User: What is the target?

Advisor: It is a Phd/YefM family antitoxin from a type II toxin-antitoxin system in Jiangella, possibly just one domain of the protein.

User: Here are the sequences.

Target: MSEMPVQDAKDHLSEVISRATSTGEVIYLTDHGERLAAIMPAERAAVLDGLLAVEEFEAEHGPIPVDEARKARDVLVREGVITD

Starting minibinder: SRARRIEDALLALMRYELGEAREELERAIESPAPRRARLRAIARIIRRIRRIGRLYGRLAERQPGVDPEAIREDFRAAGDPLLLRARFSAALLA

Predicted complex (target, then binder):
């Protein structure tokens, strides 16, 4: 895990990107000692996006228990929507 | 009403099947199998998720009083994030 001031990243952006992609690590950008942003390989950011999206869905909907799914299936069979 | 019961059941069952696909995806991501085998498993899971969306949309279209767009909107809320995660996980393994 590494850090650098925002101004340093601005001045050497290509080198910072190369460092992140070659090592696979996250580089935190700081201002007045506070971590404000991070540079990471694009692939790592994509995994984070997927995980956050799944968490948001589950927070809103919750997992469906197997017995609720069985009841739903029974309704669909009873109403002739699907076959058993 | 009958239409409401059917719509609720389609949503519940679709969400359950998407949850099963999510668990399968997590197992594929965390698998000790070789990279190529994990990529093939993820590709299969993507096809499974898409089939779920098509099936439940078609089932809703056949039912008087059920709005297929309600099913499709729910699939976009639940299924699209899983597809995003699956595609990005495959990109990381490639």
């Amino acid at each position: 895990m590494s850090e650098m001031p925002v101004q340093d990243a601005k001045d050497h952006l290509s080198e910072v990107i190369s460092r992140a992609t070659s090592t696979g690590e996250v580089i935190y950008l700081t201002d007045h000692g506070e971590r404000l942003a991070a540079i990471m390989p694009a692939e790592r950011a994509a995994v984070l996006d997927g995980l956050l999206a799944v968490e948001e869905f589950e927070a809103e909907h919750g997992p469906i228990p197997v017995d609720e799914a069985r009841k739903a299936r029974d309704v669909l069979v009873r109403e002739g929507v699907i076959t058993d | 009403s009958r239409a409401r019961r059917i719509e609720d059941a389609l949503l519940a069952l679709m969400r359950y099947e998407l949850g099963e696909a999510r668990e399968e995806l997590e197992r594929a991501i965390e698998s000790p199998a070789p990279r190529r085998a994990r990529l093939r498993a993820i590709a299969r899971i993507i096809r499974r998720i898409r089939r779920i969306g098509r099936l439940y949309g078609r089932l809703a279209e056949r039912q008087p009083g059920v709005d297929p767009e309600a099913i499709r909107e729910d699939f976009r809320a639940a299924g699209d994030p899983l597809l995003l995660r699956a595609r990005f996980s495959a990109a990381l393994l490639a």

Where is the site?

Advisor: It spans the target's E43 to I82, a mostly helical stretch mixing hydrophobic side chains with charged ones, many of them acidic. The binder meets it mainly through helices 1 and 3. All structures and outcomes here are computed from a model's assessment of the interface, and none is measured. Each design mutates the binder and is compared with the reference, the best design so far.

User: What do R2M and A78N do to the starting design?

Advisor: Together they are predicted to diminish binding. R2 in helix 1 forms a salt bridge and a backbone hydrogen bond with the target's E79, while A78 in helix 3 rests against the target's F57. Methionine cannot keep that salt bridge, but the model cannot place the mutant reliably, and neither mutation can be blamed individually.

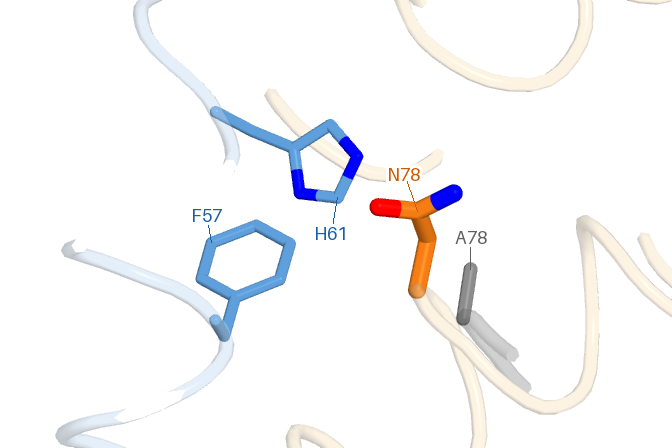
A78N near the target's F57 and H61, with the old side chain gray, the new one orange and target residues blue. Each close-up shows one of several predicted models, with close polar atoms joined by dashes; the discussion ignores those that don't recur across predictions.

User: How about A12Y?

Advisor: This design is less likely to bind, by the model. A12 in helix 1 only grazes the target's I64, E68 and A72. Tyrosine may be too large for that space, though the mutant's pose is too uncertain to tell.

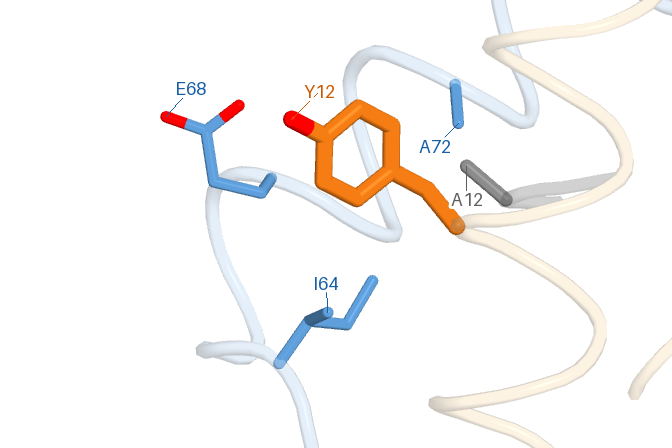
A12Y beside the target's I64, E68 and A72.

User: And A78E?

Advisor: The modelled interface deteriorates, and no dependable pose emerges. Where alanine touches the target's F57, glutamate would put a negative charge beside an aromatic ring on an already acidic helix, a plausible mismatch.

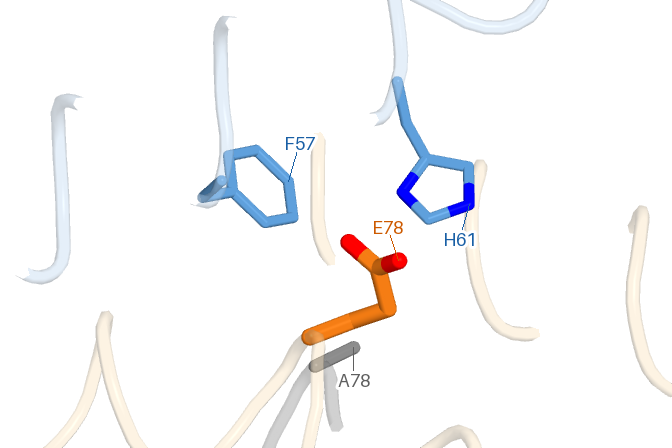
A78E with the target's F57 and H61.

User: What happens with A77S?

Advisor: It is predicted to be harmless, with no gain either. A77 in helix 3 just brushes the target's F57, and serine makes no consistent contact, so little seems to be at stake. The starting design remains the reference.

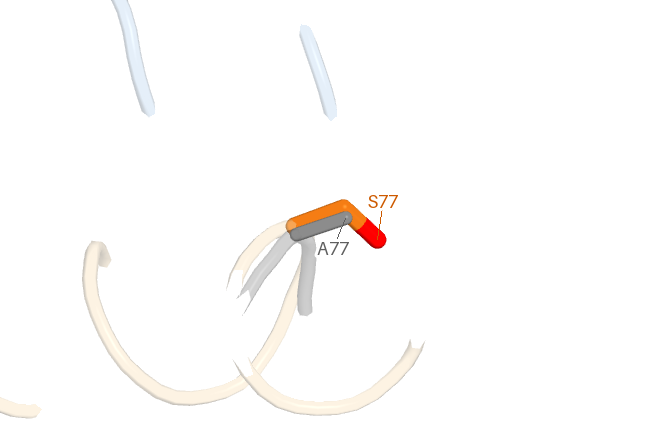
A77S, with the old binder overlaid on the new pose and no target residue near enough to draw.

User: What about L13H with F88L?

Advisor: The pair is predicted to be harmful. L13 in helix 1 lies against the target's R73, and F88 in helix 3 skims its V47. A more polar histidine may suit leucine's place poorly, but the mutant has no trustworthy pose and the two effects cannot be separated.

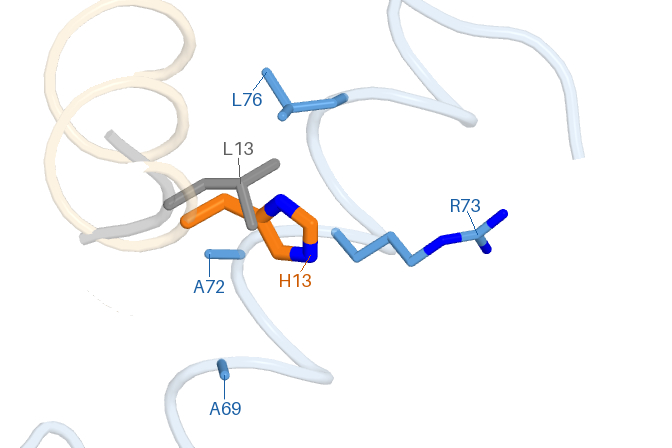
L13H among the target's A69, A72, R73 and L76.

User: How does A78Y fare?

Advisor: It is predicted to boost binding greatly. Alanine reaches only the target's F57, whereas tyrosine contacts V54, F57 and E58 and hydrogen bonds to E58. Its ring probably covers hydrophobic surface while its hydroxyl satisfies the acid, a combination that asparagine and glutamate lack. Elsewhere, the binder's L13 gains contact with the target's A69, and R15 hydrogen bonds to the target's H61. This becomes the reference.

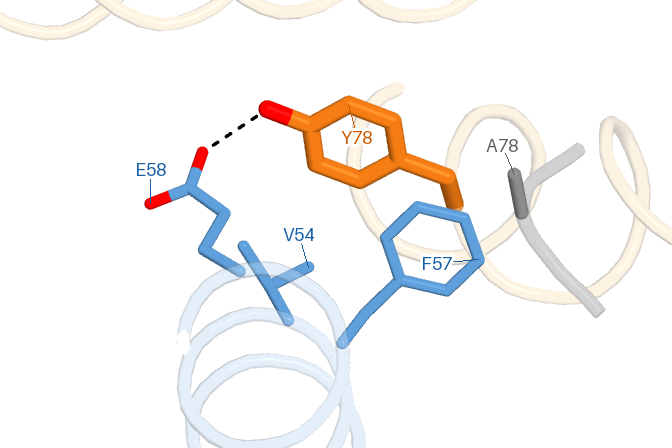
A78Y with the target's V54, F57 and E58.

User: What does R85W do?

Advisor: The modelled interface improves. Arginine at this helix 3 position lies against the target's V47 and L51, while tryptophan covers G50 and L51. Glycine has no side chain, so it probably leaves room for the broad ring. Neighboring contacts shift too: the binder's L84 trades the target's V47 for D49 and G50, and Y78 loses V54. The reference now carries A78Y and R85W.

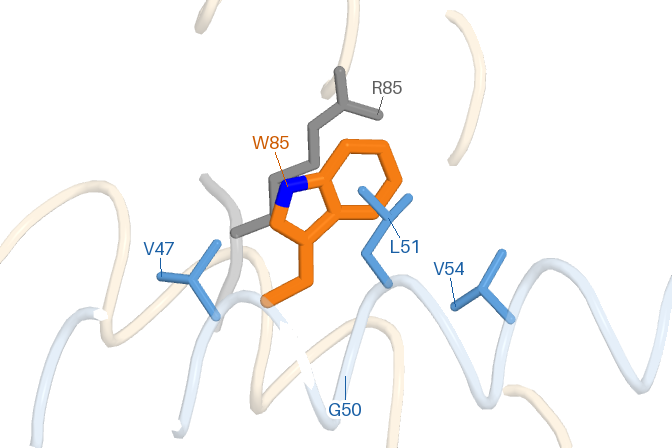
R85W alongside the target's V47, G50, L51 and V54.

User: And D74Q?

Advisor: Predicted binding is essentially unchanged. Aspartate and glutamine at this helix 3 position both touch the target's F57, so the charge seems unimportant. A new hydrogen bond from the binder's R15 to the backbone of the target's H61 brings no clear benefit, and the reference stays.

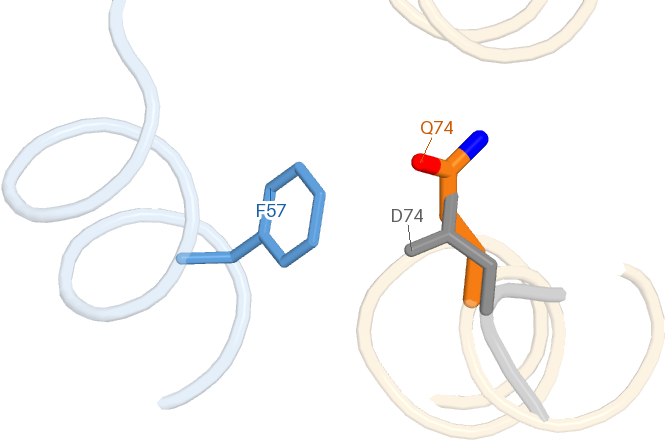
D74Q next to the target's F57.

User: What about F88R?

Advisor: It is predicted to be harmless but no help. Phenylalanine sits against the target's E43 and A46, and arginine against A46 and V47, with no salt bridge. An aromatic ring appears dispensable here. The mutation is not kept.

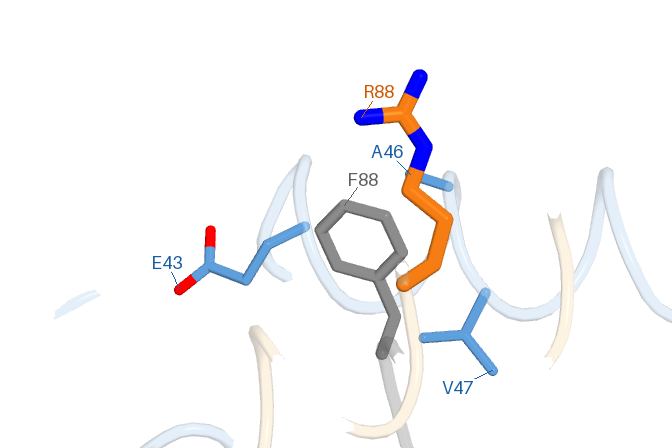
F88R near the target's E43, A46 and V47.

User: How do Y78A and L92E fare together?

Advisor: By the model, this design is far less likely to bind. Alanine still touches the target's F57 but loses tyrosine's contact and hydrogen bond with E58. In helix 3, L92 nestles against the target's E43, R44 and V47, while glutamate finds no stable partner. Undoing A78Y probably costs much, although L92E may contribute.

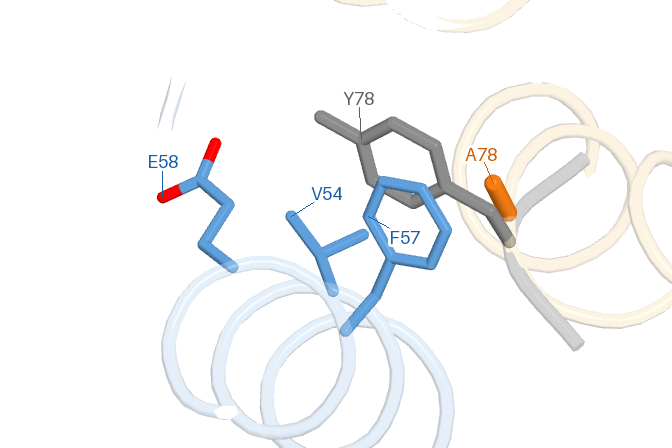
Y78A with the target's V54, F57 and E58.

User: What about F88W with L92F?

Advisor: They are predicted to diminish binding. Tryptophan touches the target's V47 in place of E43 and A46, and phenylalanine fails to hold leucine's contacts. The binder's L84 and W85 also lose the target's G50. The added bulk may unseat this end of helix 3, though either mutation could be responsible.

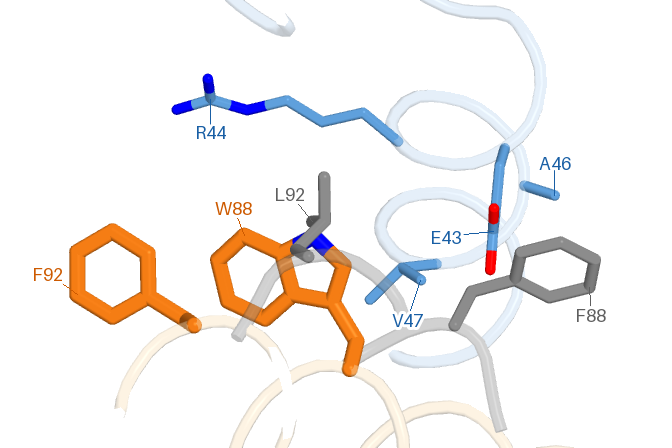
F88W and L92F near the target's E43, R44, A46 and V47.

User: And A12I with F88S?

Advisor: This combination is predicted to be helpful. Isoleucine settles against the target's E68 and A72, which alanine only grazes, perhaps filling a space too tight for tyrosine. Serine contacts the target's A46 and V47, and the binder's A91 now reaches E43, possibly because less bulk intervenes. Neither mutation is tested alone, so the credit is shared, and both join the reference.

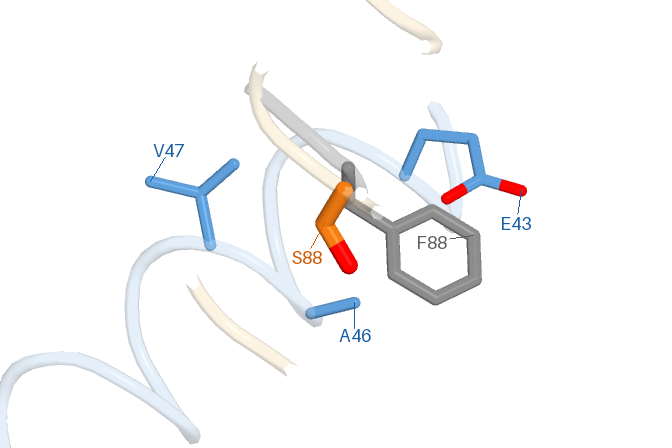
F88S beside the target's E43, A46 and V47.

User: What does R22F do?

Advisor: The modelled interface deteriorates sharply. R22 in helix 1 forms a salt bridge with the target's E58. Phenylalanine touches V54 and E58 but cannot pair with the charge. The cause could be the lost bridge or a bulky, nonpolar ring pressed against an acid.

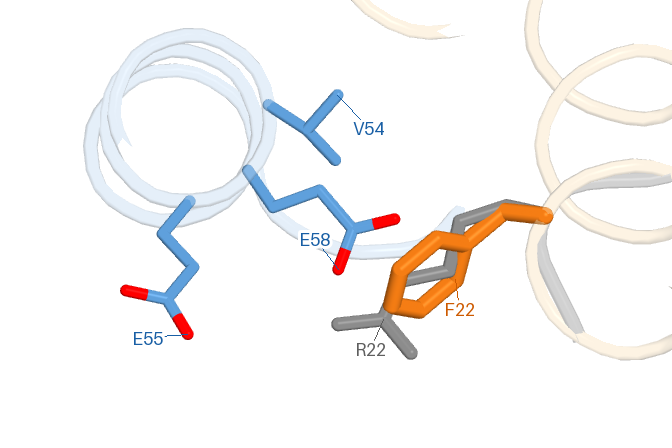
R22F with the target's V54, E55 and E58.

User: How about R5F?

Advisor: Predicted binding holds about level. R5 in helix 1 forms a salt bridge with the target's E79 but also sits near the target's positively charged R78. Phenylalanine only skims V75, so losing both attraction and repulsion may roughly cancel. The reference stands.

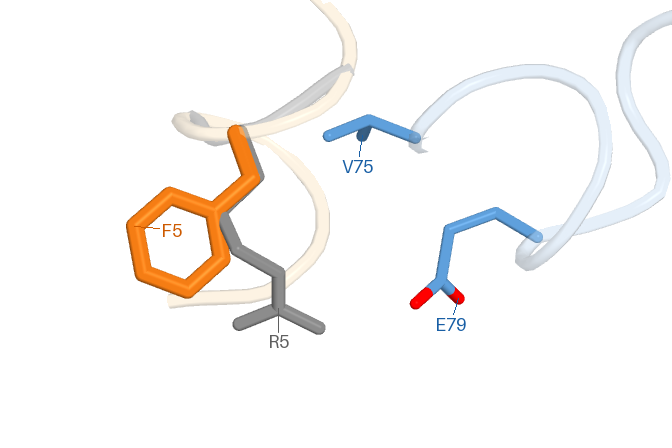
R5F near the target's V75 and E79.

User: And R2Y with R5K?

Advisor: The design is about as likely to bind, by the model. Tyrosine keeps contact with the target's E79 but gives up R2's salt bridge and backbone hydrogen bond. Lysine preserves the bridge from position 5 and touches the target's V75. R2's polar bonds seem expendable in this setting, and neither mutation is carried forward.

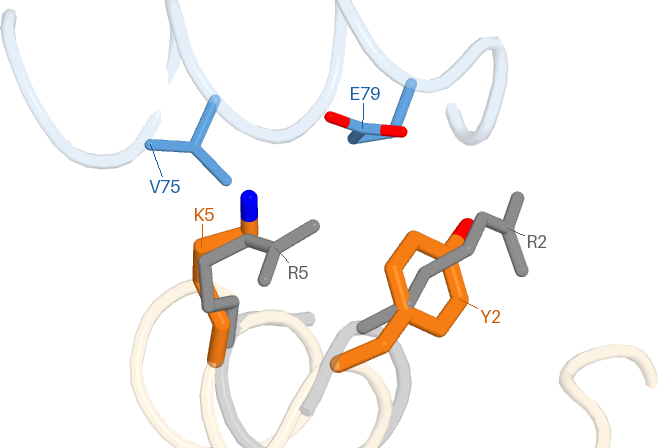
R5K and R2Y with the target's V75 and E79.

User: What happens with D74I and S89A?

Advisor: They are predicted to be neutral and are not kept. Isoleucine meets the target's F57 more fully than aspartate, while serine and alanine at position 89 in helix 3 both just brush its V47. The binder's R15 gains hydrogen bonds to the target's H61 and G62 backbone. The contacts do not explain why no benefit follows.

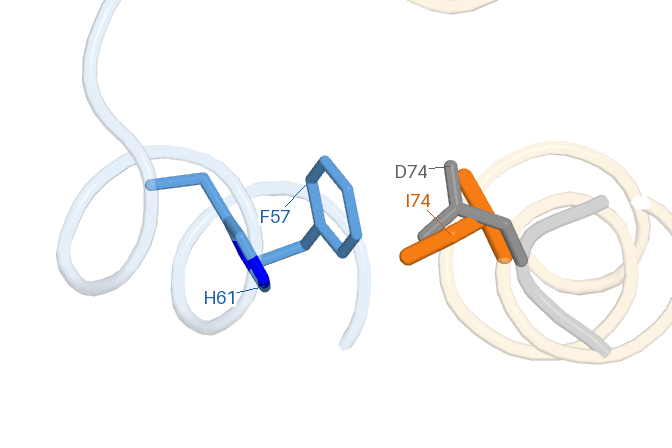
D74I beside the target's F57 and H61.

User: What about I6V with R22A?

Advisor: The modelled interface neither improves nor deteriorates appreciably, so the reference stays. Valine in helix 1 keeps isoleucine's contacts with the target's E79 and V81. Alanine loses the salt bridge to E58, while the binder's W85 gains the target's V54. Unless I6V compensates, the bridge is dispensable, which suggests that R22F suffers mainly from its ring.

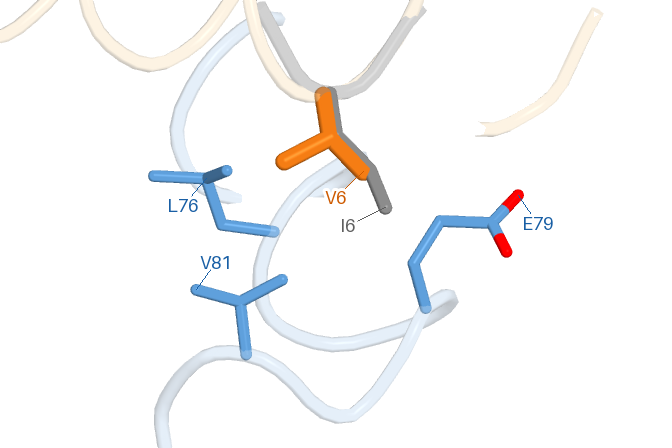
I6V near the target's L76, E79 and V81.

User: How do A77V and L82F fare?

Advisor: The pair is predicted to be harmful. Valine has less contact with the target's F57 than alanine does, while phenylalanine in helix 3 extends leucine's contact with V54 to include F57. The binder's Y78 switches its hydrogen bond from the target's E58 to H61, and R15 loses contact with F57 and H61. Crowding may disturb this cluster, though the two mutations cannot be judged separately.

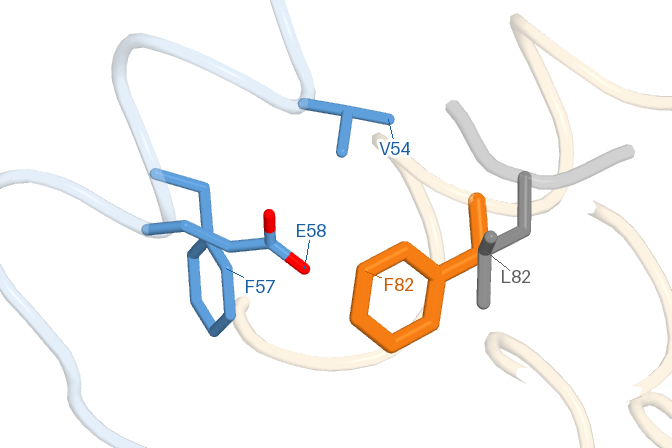
L82F with the target's V54, F57 and E58.

User: Which design is best overall?

Advisor: The one carrying A12I, A78Y, R85W and F88S. By the model, it is far more likely to bind than the starting design, and its interface is confidently predicted.

Final sequence: SRARRIEDALLILMRYELGEAREELERAIESPAPRRARLRAIARIIRRIRRIGRLYGRLAERQPGVDPEAIREDFRAYGDPLLLWARSSAALLA

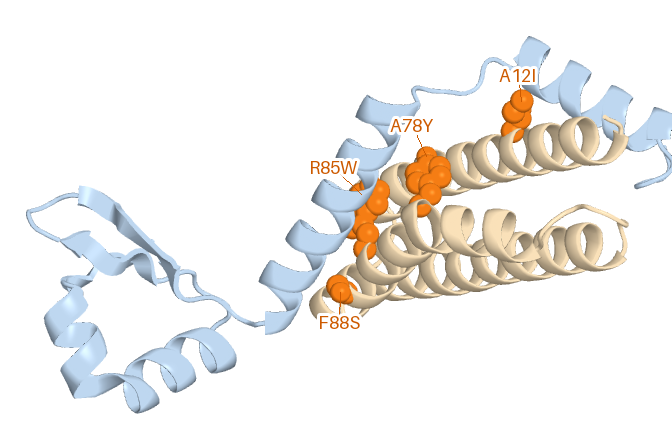
The final complex, with the target pale blue, the binder pale orange and side chains that differ from the start as orange spheres.

User: So what does this target want from a binder?

Advisor: The predictions most clearly favor tyrosine at binder position 78, against the target's F57 and hydrogen bonded to E58, and tryptophan at 85, over its G50 and L51. They also favor a medium hydrophobic residue at 12 paired with a small one at 88.

In helix 1, the binder's I6, A9, L10, L13 and Y16 provide largely nonpolar contacts along the target's I64 to V81, though few are probed. Individual salt bridges from positions 2, 5 and 22 appear replaceable.

The predictions disfavor glutamate at binder position 78, tyrosine at 12 and phenylalanine at 22. With less certainty, because the mutations come in pairs, they favor keeping leucine at 13 and 92 and avoiding extra bulk at 77, 82 and 88.